The target was a cupin type-2 domain-containing protein. Its binding site was made mostly of strands and loops, with a small contribution from a helix near the C terminus.

Target sequence: MDTTFFKLFADIPVKEIAPGYFSKLVHTANNTLNFIDVTAGSTVPHHQHVHEQLSFVLEGVFELTIDGNAQVLDKGMYAVIPSNVWHSGRAVTACKLIDVFSPVREDYQKL

Starting minibinder, 71 residues: MSIREEIEKFLKENPQFYKEIEKSVKAIDSLYRFYEKENGISPEESEKQAEELLRKIENFTKKHGRPPLFP

Co-folded model of the target and the binder:
Amino acid sequence: MDTTFFKLFADIPVKEIAPGYFSKLVHTANNTLNFIDVTAGSTVPHHQHVHEQLSFVLEGVFELTIDGNAQVLDKGMYAVIPSNVWHSGRAVTACKLIDVFSPVREDYQKL
Amino acid sequence: MSIREEIEKFLKENPQFYKEIEKSVKAIDSLYRFYEKENGISPEESEKQAEELLRKIENFTKKHGRPPLFP
């Protein structure tokens, strides 16, 4: 298998990026993809970053607040968080999420 | 010693974390002020929840040698 182009997801190490957030991280030239297992009750405080973010809920119940607008999300739902928009979150249950960032999260690359 | 005082002591001894930990403290306070307003939790419960999260962040930083990187 030519490893320049073809990779195994199973080979990506799991890293705890924040309390209760366990991530496999994939970086390209323009994007960071963050495949996350979140423990029930884990929270993300209000914060913002320059990166536009998509957040997809694959499993569980996750409450996401964007620019003061709270929404309970579950399987099949996703959110768009524009650049520099304040957001916060809480895993009501254990969750599986995919976050997509543009541009690349350089802070994640240093992990 | 309160968790806020513990964090101040920790940052005096570990100044390399100052910027990111201070940012997290402000973010947590903002989150729980928002919950106080929107979810009707009491100021006392708001502060209790903020302190629990602050302790998780301190413990995380000690365990991993870096602050959390929230999505």
């Amino acid at each position: 298998m030519d490893t320049t182009f073809f990779k195994l997801f199973a080979d990506i190490p799991v890293k705890e990026i924040a309390p209760g957030y366990f991530s496999k991280l994939v970086h390209t030239a323009n994007n960071t993809l963050n495949f996350i297992d979140v423990t029930a009750g884990s929270t993300v405080p209000h914060h913002q970053h320059v990166h536009e973010q998509l957040s997809f809920v694959l499993e569980g119940v996750f409450e996401l607040t964007i620019d003061g607008n709270a929404q309970v999300l579950d399987k099949g739902m996703y959110a768009v968080i524009p650049s520099n928009v304040w957001h916060s979150g809480r895993a009501v249950t254990a969750c599986k999420l995919i976050d997509v960032f543009s541009p690349v999260r350089e802070d994640y690359q240093k992990l | 010693m309160s968790i806020r005082e513990e964090i101040e002591k920790f940052l005096k001894e570990n100044p390399q974390f100052y910027k990111e930990i201070e940012k997290s403290v402000k973010a947590i306070d903002s989150l729980y002020r928002f919950y106080e307003k929107e979810n009707g939790i009491s100021p006392e419960e708001s502060e209790k929840q903020a302190e629990e999260l602050l302790r998780k962040i301190e413990n995380f930083t000690k365990k991993h040698g870096r602050p959390p990187l929230f999505p």

All complexes described here were modelled, and the binding outcomes are predictions drawn from them, not measurements. Each round ranked a variant against the incumbent, the best design so far, and its substitutions were carried forward only where stated.

## Round 1: Phe70

The first substitution was phenylalanine 70 to histidine, in the binder's C-terminal loop. The phenyl ring had rested against target Ala18, Pro19, Val44 and Pro45. The change yielded a binder predicted to grip the target less firmly than the incumbent. No reliable pose emerged, but a polar ring probably suited these nonpolar neighbours poorly.

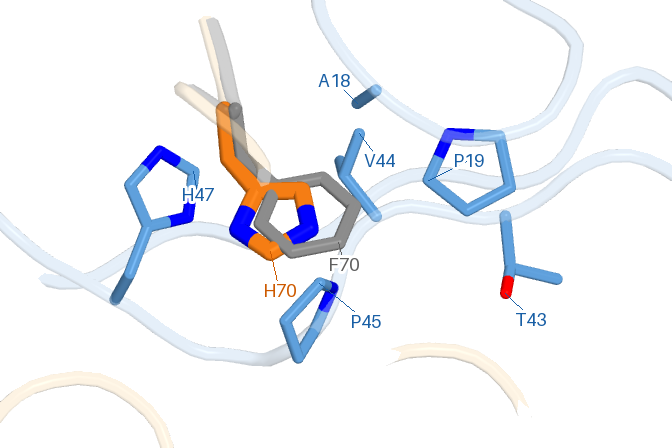
Phenylalanine 70 to histidine, with the old side chain gray, the new one orange and target residues, including Pro19 and Val44, blue. These views use one predicted model apiece and draw its polar contacts as dashes; only those that persist from model to model count as bonds in the text.

## Round 2: Leu69

Leucine 69 to proline altered a loop residue that lay against target Asp107, Tyr108 and Leu111 and hydrogen-bonded, backbone to backbone, with target Ile17. In comparison to the incumbent, the variant showed a large loss of predicted affinity. It could not be placed with confidence. Proline lacks an amide hydrogen and restricts the backbone, so it may have broken that pairing.

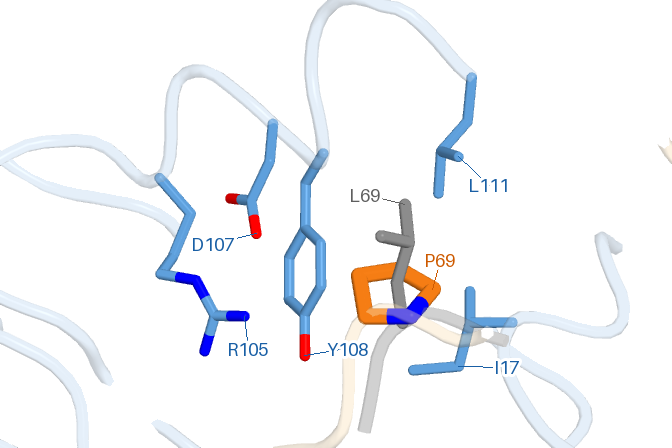
Leucine 69 to proline, beside target Ile17, Tyr108 and Leu111.

## Round 3: Phe70

Phenylalanine 70 to valine removed the ring lying between target Pro19 and Pro45. This binder was predicted to fall far short of the incumbent. Its pose was uncertain, though valine was plausibly too short to bridge those two target loops.

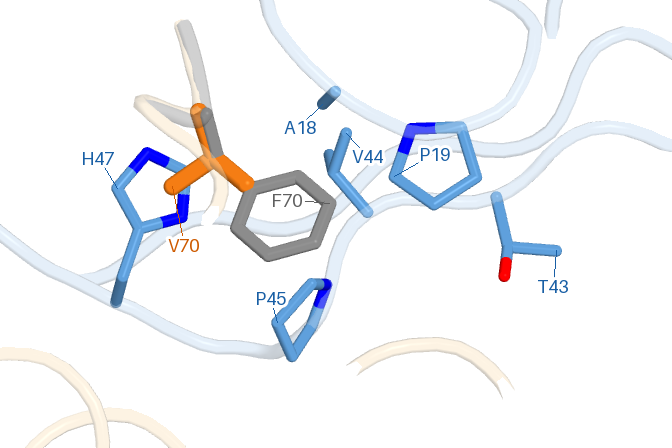
Phenylalanine 70 to valine, among target Ala18, Pro19, Val44 and Pro45.

## Round 4: Tyr35 and Phe60

Tyrosine 35 to histidine, in the binder's second helix, came with phenylalanine 60 to isoleucine, in its third. Tyr35 had no steady contact, whereas Phe60 covered target Glu16 through Pro19. With both changes, the complex was expected to be much less stable. No dependable pose resulted. Losing the flat ring over the target strand was a plausible cause, but neither substitution was tested alone.

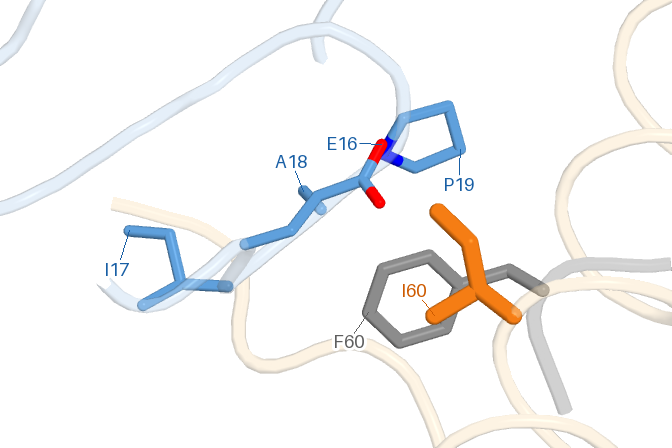
Phenylalanine 60 to isoleucine, over target Glu16 through Pro19.

## Round 5: Leu31

Leucine 31 to arginine changed a second-helix residue that touched target Pro45 and His46. It was predicted to be roughly neutral for binding and was not kept. Arginine preserved both contacts and hydrogen-bonded to target Ser88, perhaps gaining only enough to offset stripping water from its charge.

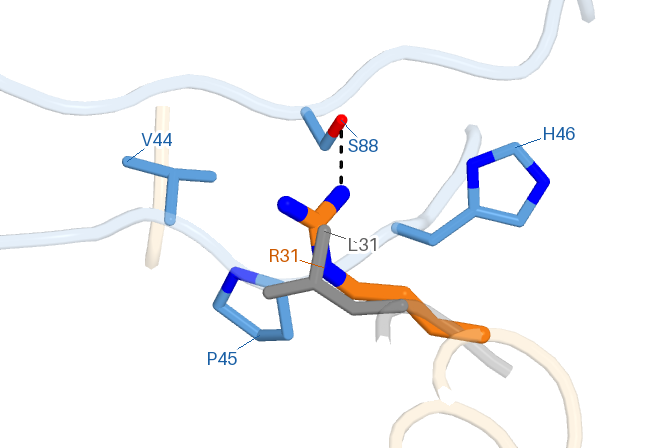
Leucine 31 to arginine, near target Pro45, His46 and Ser88.

## Round 6: Ile28 and Leu31

Isoleucine 28 to valine was paired with leucine 31 to tyrosine. Both original residues met target Pro45, and the leucine also met target His46. Predicted recognition of the target was better, and this variant became the incumbent. Those contacts persisted, while the tyrosine also reached target Thr43 and Ser88, and binder Leu53 met that same threonine. Either the broader ring or the trimmer valine could have improved the fit.

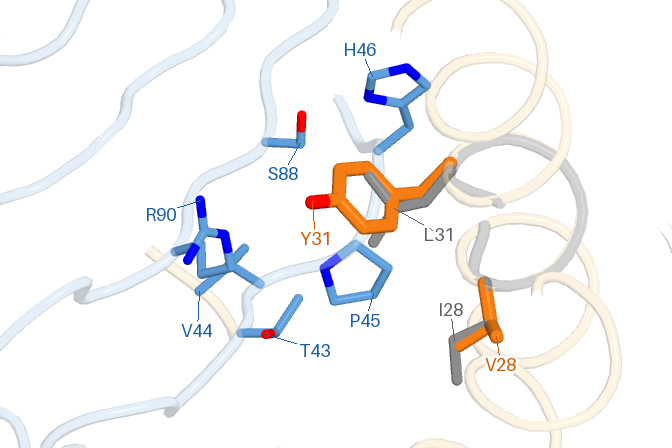
Leucine 31 to tyrosine and isoleucine 28 to valine, with target Thr43, Pro45, His46 and Ser88.

## Round 7: Ser24

Serine 24 to isoleucine affected a second-helix position with no lasting target contact. It yielded a binder predicted to grip far more firmly, and was carried forward. The contacts did not explain this: isoleucine also made no steady contact, while binder Ser30 and Leu53 eased away from target His46 and Pro45, respectively. Better packing within the binder was one possibility.

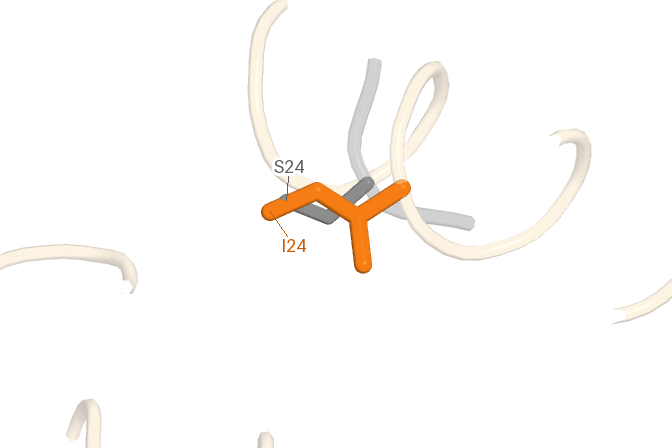
Serine 24 to isoleucine, with no target residue near enough to draw.

## Round 8: Ser30 and Leu53

Serine 30 to asparagine accompanied leucine 53 to phenylalanine. The serine grazed target His46, and the leucine, in the third helix, touched target Thr43. Against the incumbent, the variant showed a loss of computed affinity. Asn30 had no steady partner, although Phe53 added target Pro45 and binder Ile57 reached target Pro19. Wider contact apparently did not mean a better fit, and the two effects could not be separated.

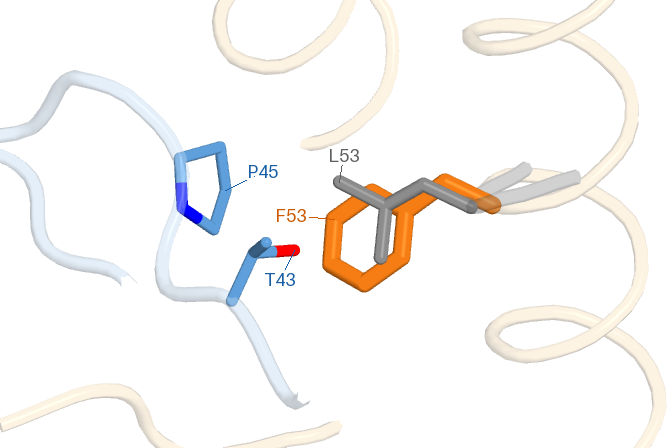
Leucine 53 to phenylalanine, beside target Thr43 and Pro45.

## Round 9: Ser30 and Phe34

Serine 30 to histidine came with phenylalanine 34 to threonine, both in the second helix. The serine skimmed target His46, while the phenylalanine lay against target His46, Thr65 and Gly68. This binder underperformed the incumbent in predicted binding. His30 packed against and hydrogen-bonded to target His46, but Thr34 held no contact, suggesting that the lost ring outweighed the new bond.

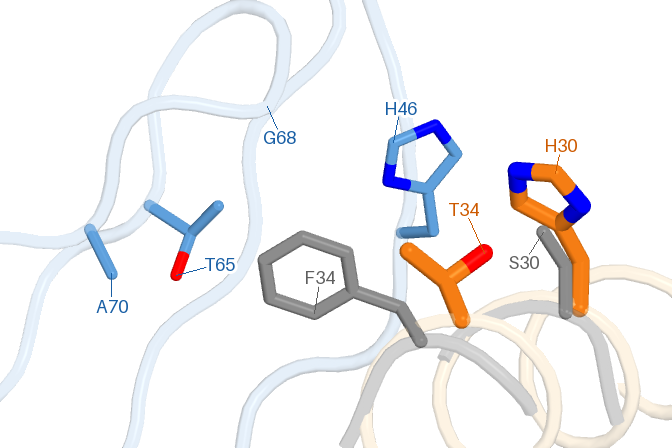
Phenylalanine 34 to threonine and serine 30 to histidine, with target His46, Thr65 and Gly68.

## Round 10: Leu69

Leucine 69 to valine shortened the side chain touching target Asp107, Tyr108 and Leu111. With this substitution, the complex was expected to be less stable. Valine kept the backbone bond to target Ile17 but no longer reached target Leu111, so hydrophobic reach seemed to matter.

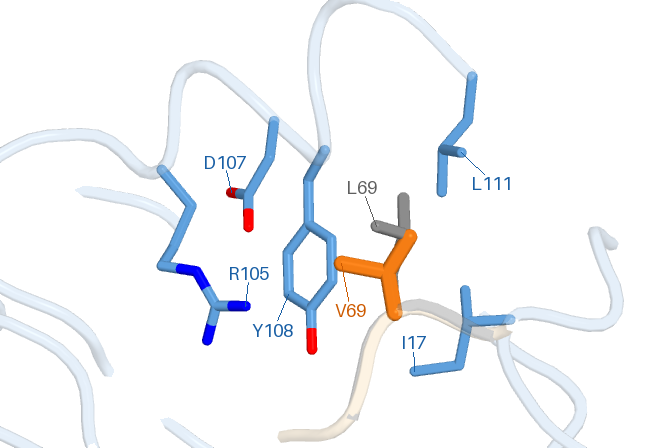
Leucine 69 to valine, near target Ile17, Asp107, Tyr108 and Leu111.

## Round 11: Val28 and Leu69

Valine 28 to methionine and leucine 69 to alanine changed residues resting, respectively, on target Pro45 and on target Asp107, Tyr108 and Leu111. Together they were predicted to be strongly unfavorable for binding. Ala69 kept its backbone bonds but packed only against target Tyr108. Binder Met28, Ala27 and Tyr31 all lacked the earlier contact with target Pro45, hinting at a shifted helix. Either disturbance could have contributed.

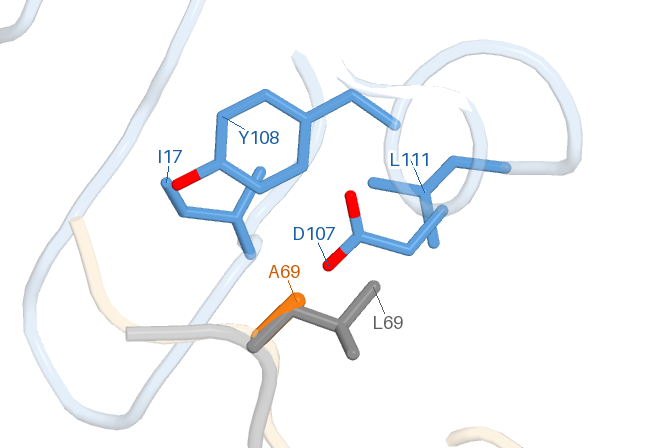
Leucine 69 to alanine, with target Ile17, Asp107, Tyr108 and Leu111.

## Round 12: Phe34 and Leu69

Phenylalanine 34 to leucine was combined with leucine 69 to lysine. The ring had covered target His46, Thr65 and Gly68, and Leu69 had met target Asp107, Tyr108 and Leu111. Modelled recognition of the target was poorer. Leu34 made no steady contact, and Lys69 lost target Leu111 without forming a salt bridge to target Asp107. Reduced nonpolar packing at either position was a likely cause.

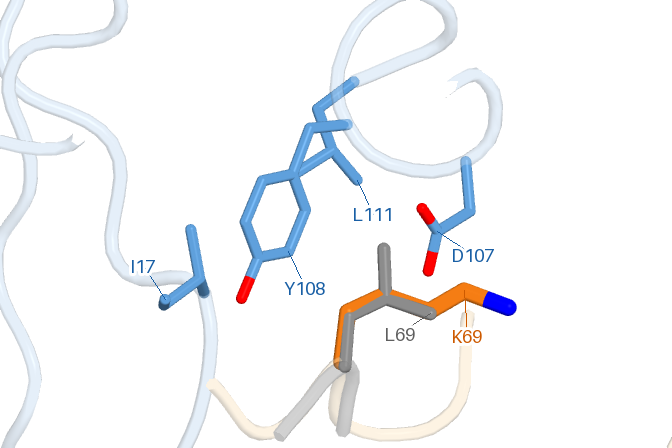
Leucine 69 to lysine, beside target Asp107, Tyr108 and Leu111.

## Round 13: Tyr31

Tyrosine 31 to leucine restored the starting residue where the ring touched target Thr43, Pro45, His46 and Ser88. The resulting binder was predicted to grip about as firmly as the incumbent, which stayed. Leucine retained only target Pro45 and His46, so tyrosine's extra contacts appeared dispensable. This pointed toward Val28 for the gain in round 6, although Ile24 had since changed the background.

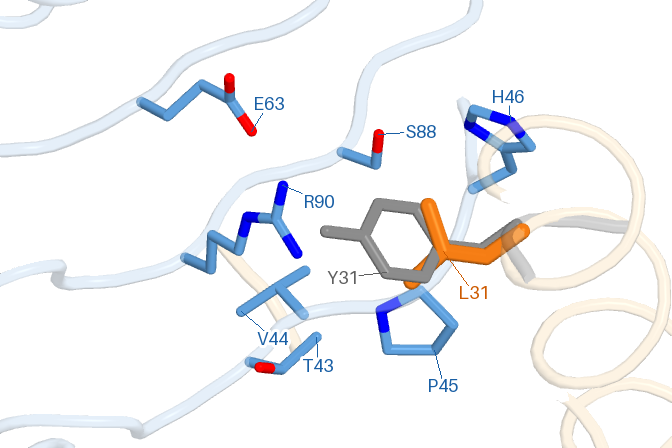
Tyrosine 31 to leucine, with target Thr43, Pro45, His46 and Ser88.

## Round 14: Phe34 and Arg66

Phenylalanine 34 to leucine was joined by arginine 66 to lysine. The ring lay on target His46, Thr65 and Gly68, while the loop arginine bonded to the backbone of target Glu16 and touched target Leu111. Compared with the incumbent, the variant lost predicted affinity. Leu34 only brushed target His46, and the shorter lysine kept its packing but not the hydrogen bond. Either loss might have mattered.

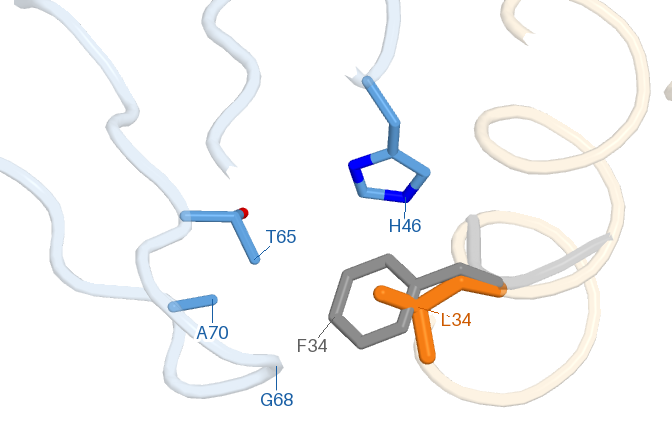
Phenylalanine 34 to leucine, near target His46, Thr65, Gly68 and Ala70.

## Round 15: Phe34

Phenylalanine 34 to leucine was then made alone, at the same contact with target His46, Thr65 and Gly68. This binder was predicted to underperform the incumbent. Leucine scarcely reached the histidine and missed the others, suggesting that the patch needed a ring's span. This substitution could therefore account for rounds 12 and 14, leaving the cost of either lysine unresolved.

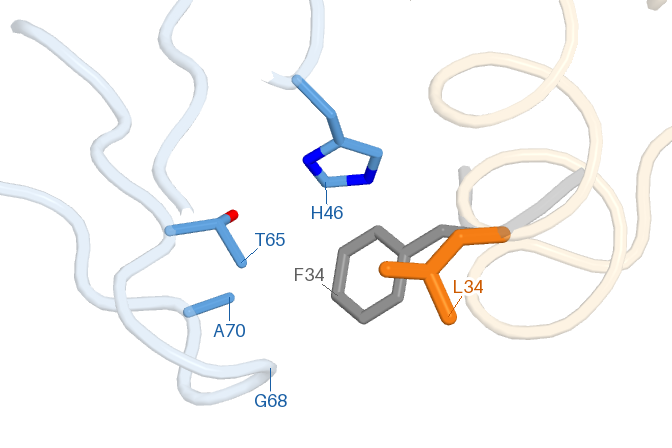
Phenylalanine 34 to leucine, with target His46, Thr65, Gly68 and Ala70.

## Round 16: Ala27

Alanine 27 to glycine removed a second-helix methyl group that touched target Pro45. With this substitution, the complex was expected to be more stable, and the variant became the incumbent. Gly27 formed a backbone-to-backbone hydrogen bond with target His46, while binder Ser30, Phe34 and Phe70 gained packing against target His46, Ala70 and Pro19, respectively. Phe34 left target His46. Glycine usually costs helix stability, but here it probably allowed a closer approach.

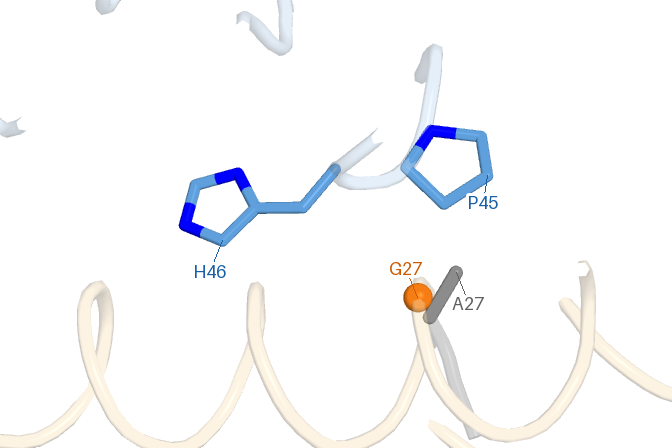
Alanine 27 to glycine, beside target Pro45 and His46.

## Round 17: Ser30

Serine 30 to proline changed a helical residue now resting on target His46. It was predicted to be unfavorable for binding. Proline kept that contact, but binder Phe70 lost target His47 and binder Leu53 gained target Pro45. A kink in the helix may have altered how the binder sat.

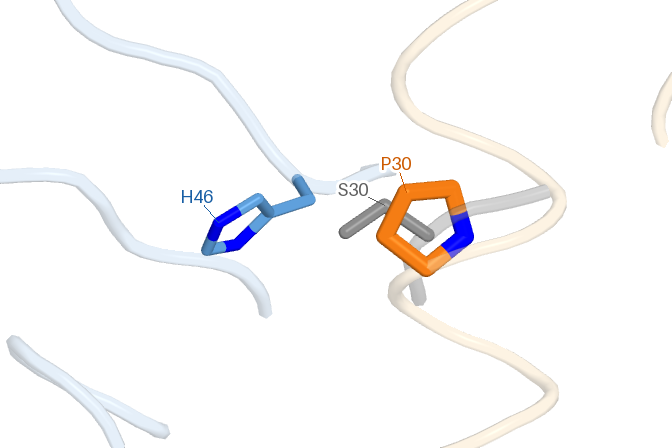
Serine 30 to proline, next to target His46.

## Round 18: Pro68

Proline 68 to tyrosine replaced a loop residue nestled against target Ala18 and Pro19. Predicted recognition of the target was far poorer. Tyrosine additionally reached target Glu16 and Ile17, but binder Arg66 lost its hydrogen bond to the target Ile17 backbone. Proline had probably held the loop in shape, and the larger ring may have crowded the arginine.

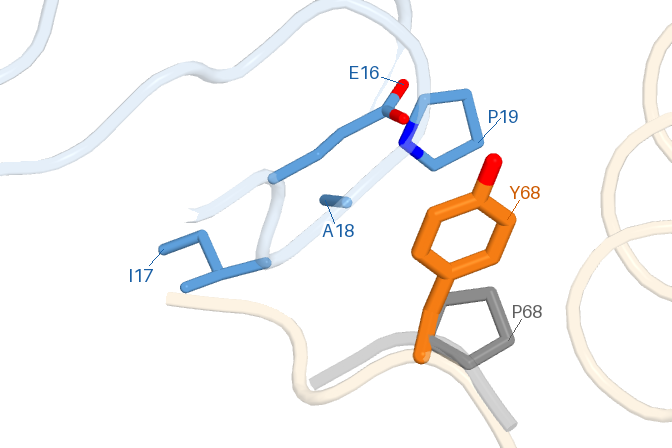
Proline 68 to tyrosine, against target Glu16 through Pro19.

## The resulting design

The best design came from round 16 and was predicted to bind far better than the start. It carried serine 24 to isoleucine, alanine 27 to glycine, isoleucine 28 to valine and leucine 31 to tyrosine.

Final sequence: MSIREEIEKFLKENPQFYKEIEKIVKGVDSYYRFYEKENGISPEESEKQAEELLRKIENFTKKHGRPPLFP

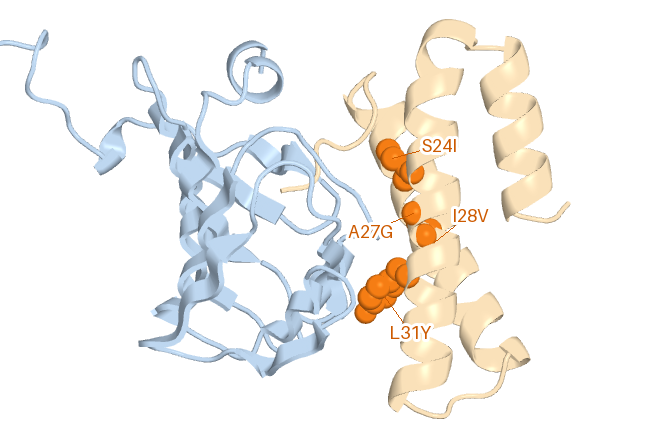
The whole final complex, with the target pale blue, the binder pale orange and side chains that differ from the start as orange spheres.

The predictions favored an intact C-terminal loop on the binder: rigid Pro68, Leu69 pairing with the target Ile17 backbone and reaching target Leu111, and the nonpolar Phe70 ring between target Pro19 and Pro45. Binder Arg66 and Phe60 engaged the strand around target Ile17, though neither was varied alone. Binder Pro71, never varied, bonded through its backbone to target His47, His49 and His87.

On the binder's second helix, they favored isoleucine at 24, despite its lack of steady contact, glycine at 27 beside target His46, probably a compact valine at 28, and phenylalanine at 34 over target Thr65 and Gly68. Position 31 tolerated leucine, arginine or tyrosine. The predictions argued against proline at 30 or 69, smaller or more polar side chains at 34, 69 and 70, and trading Pro68 for a bulky ring, even one that touched more of the target.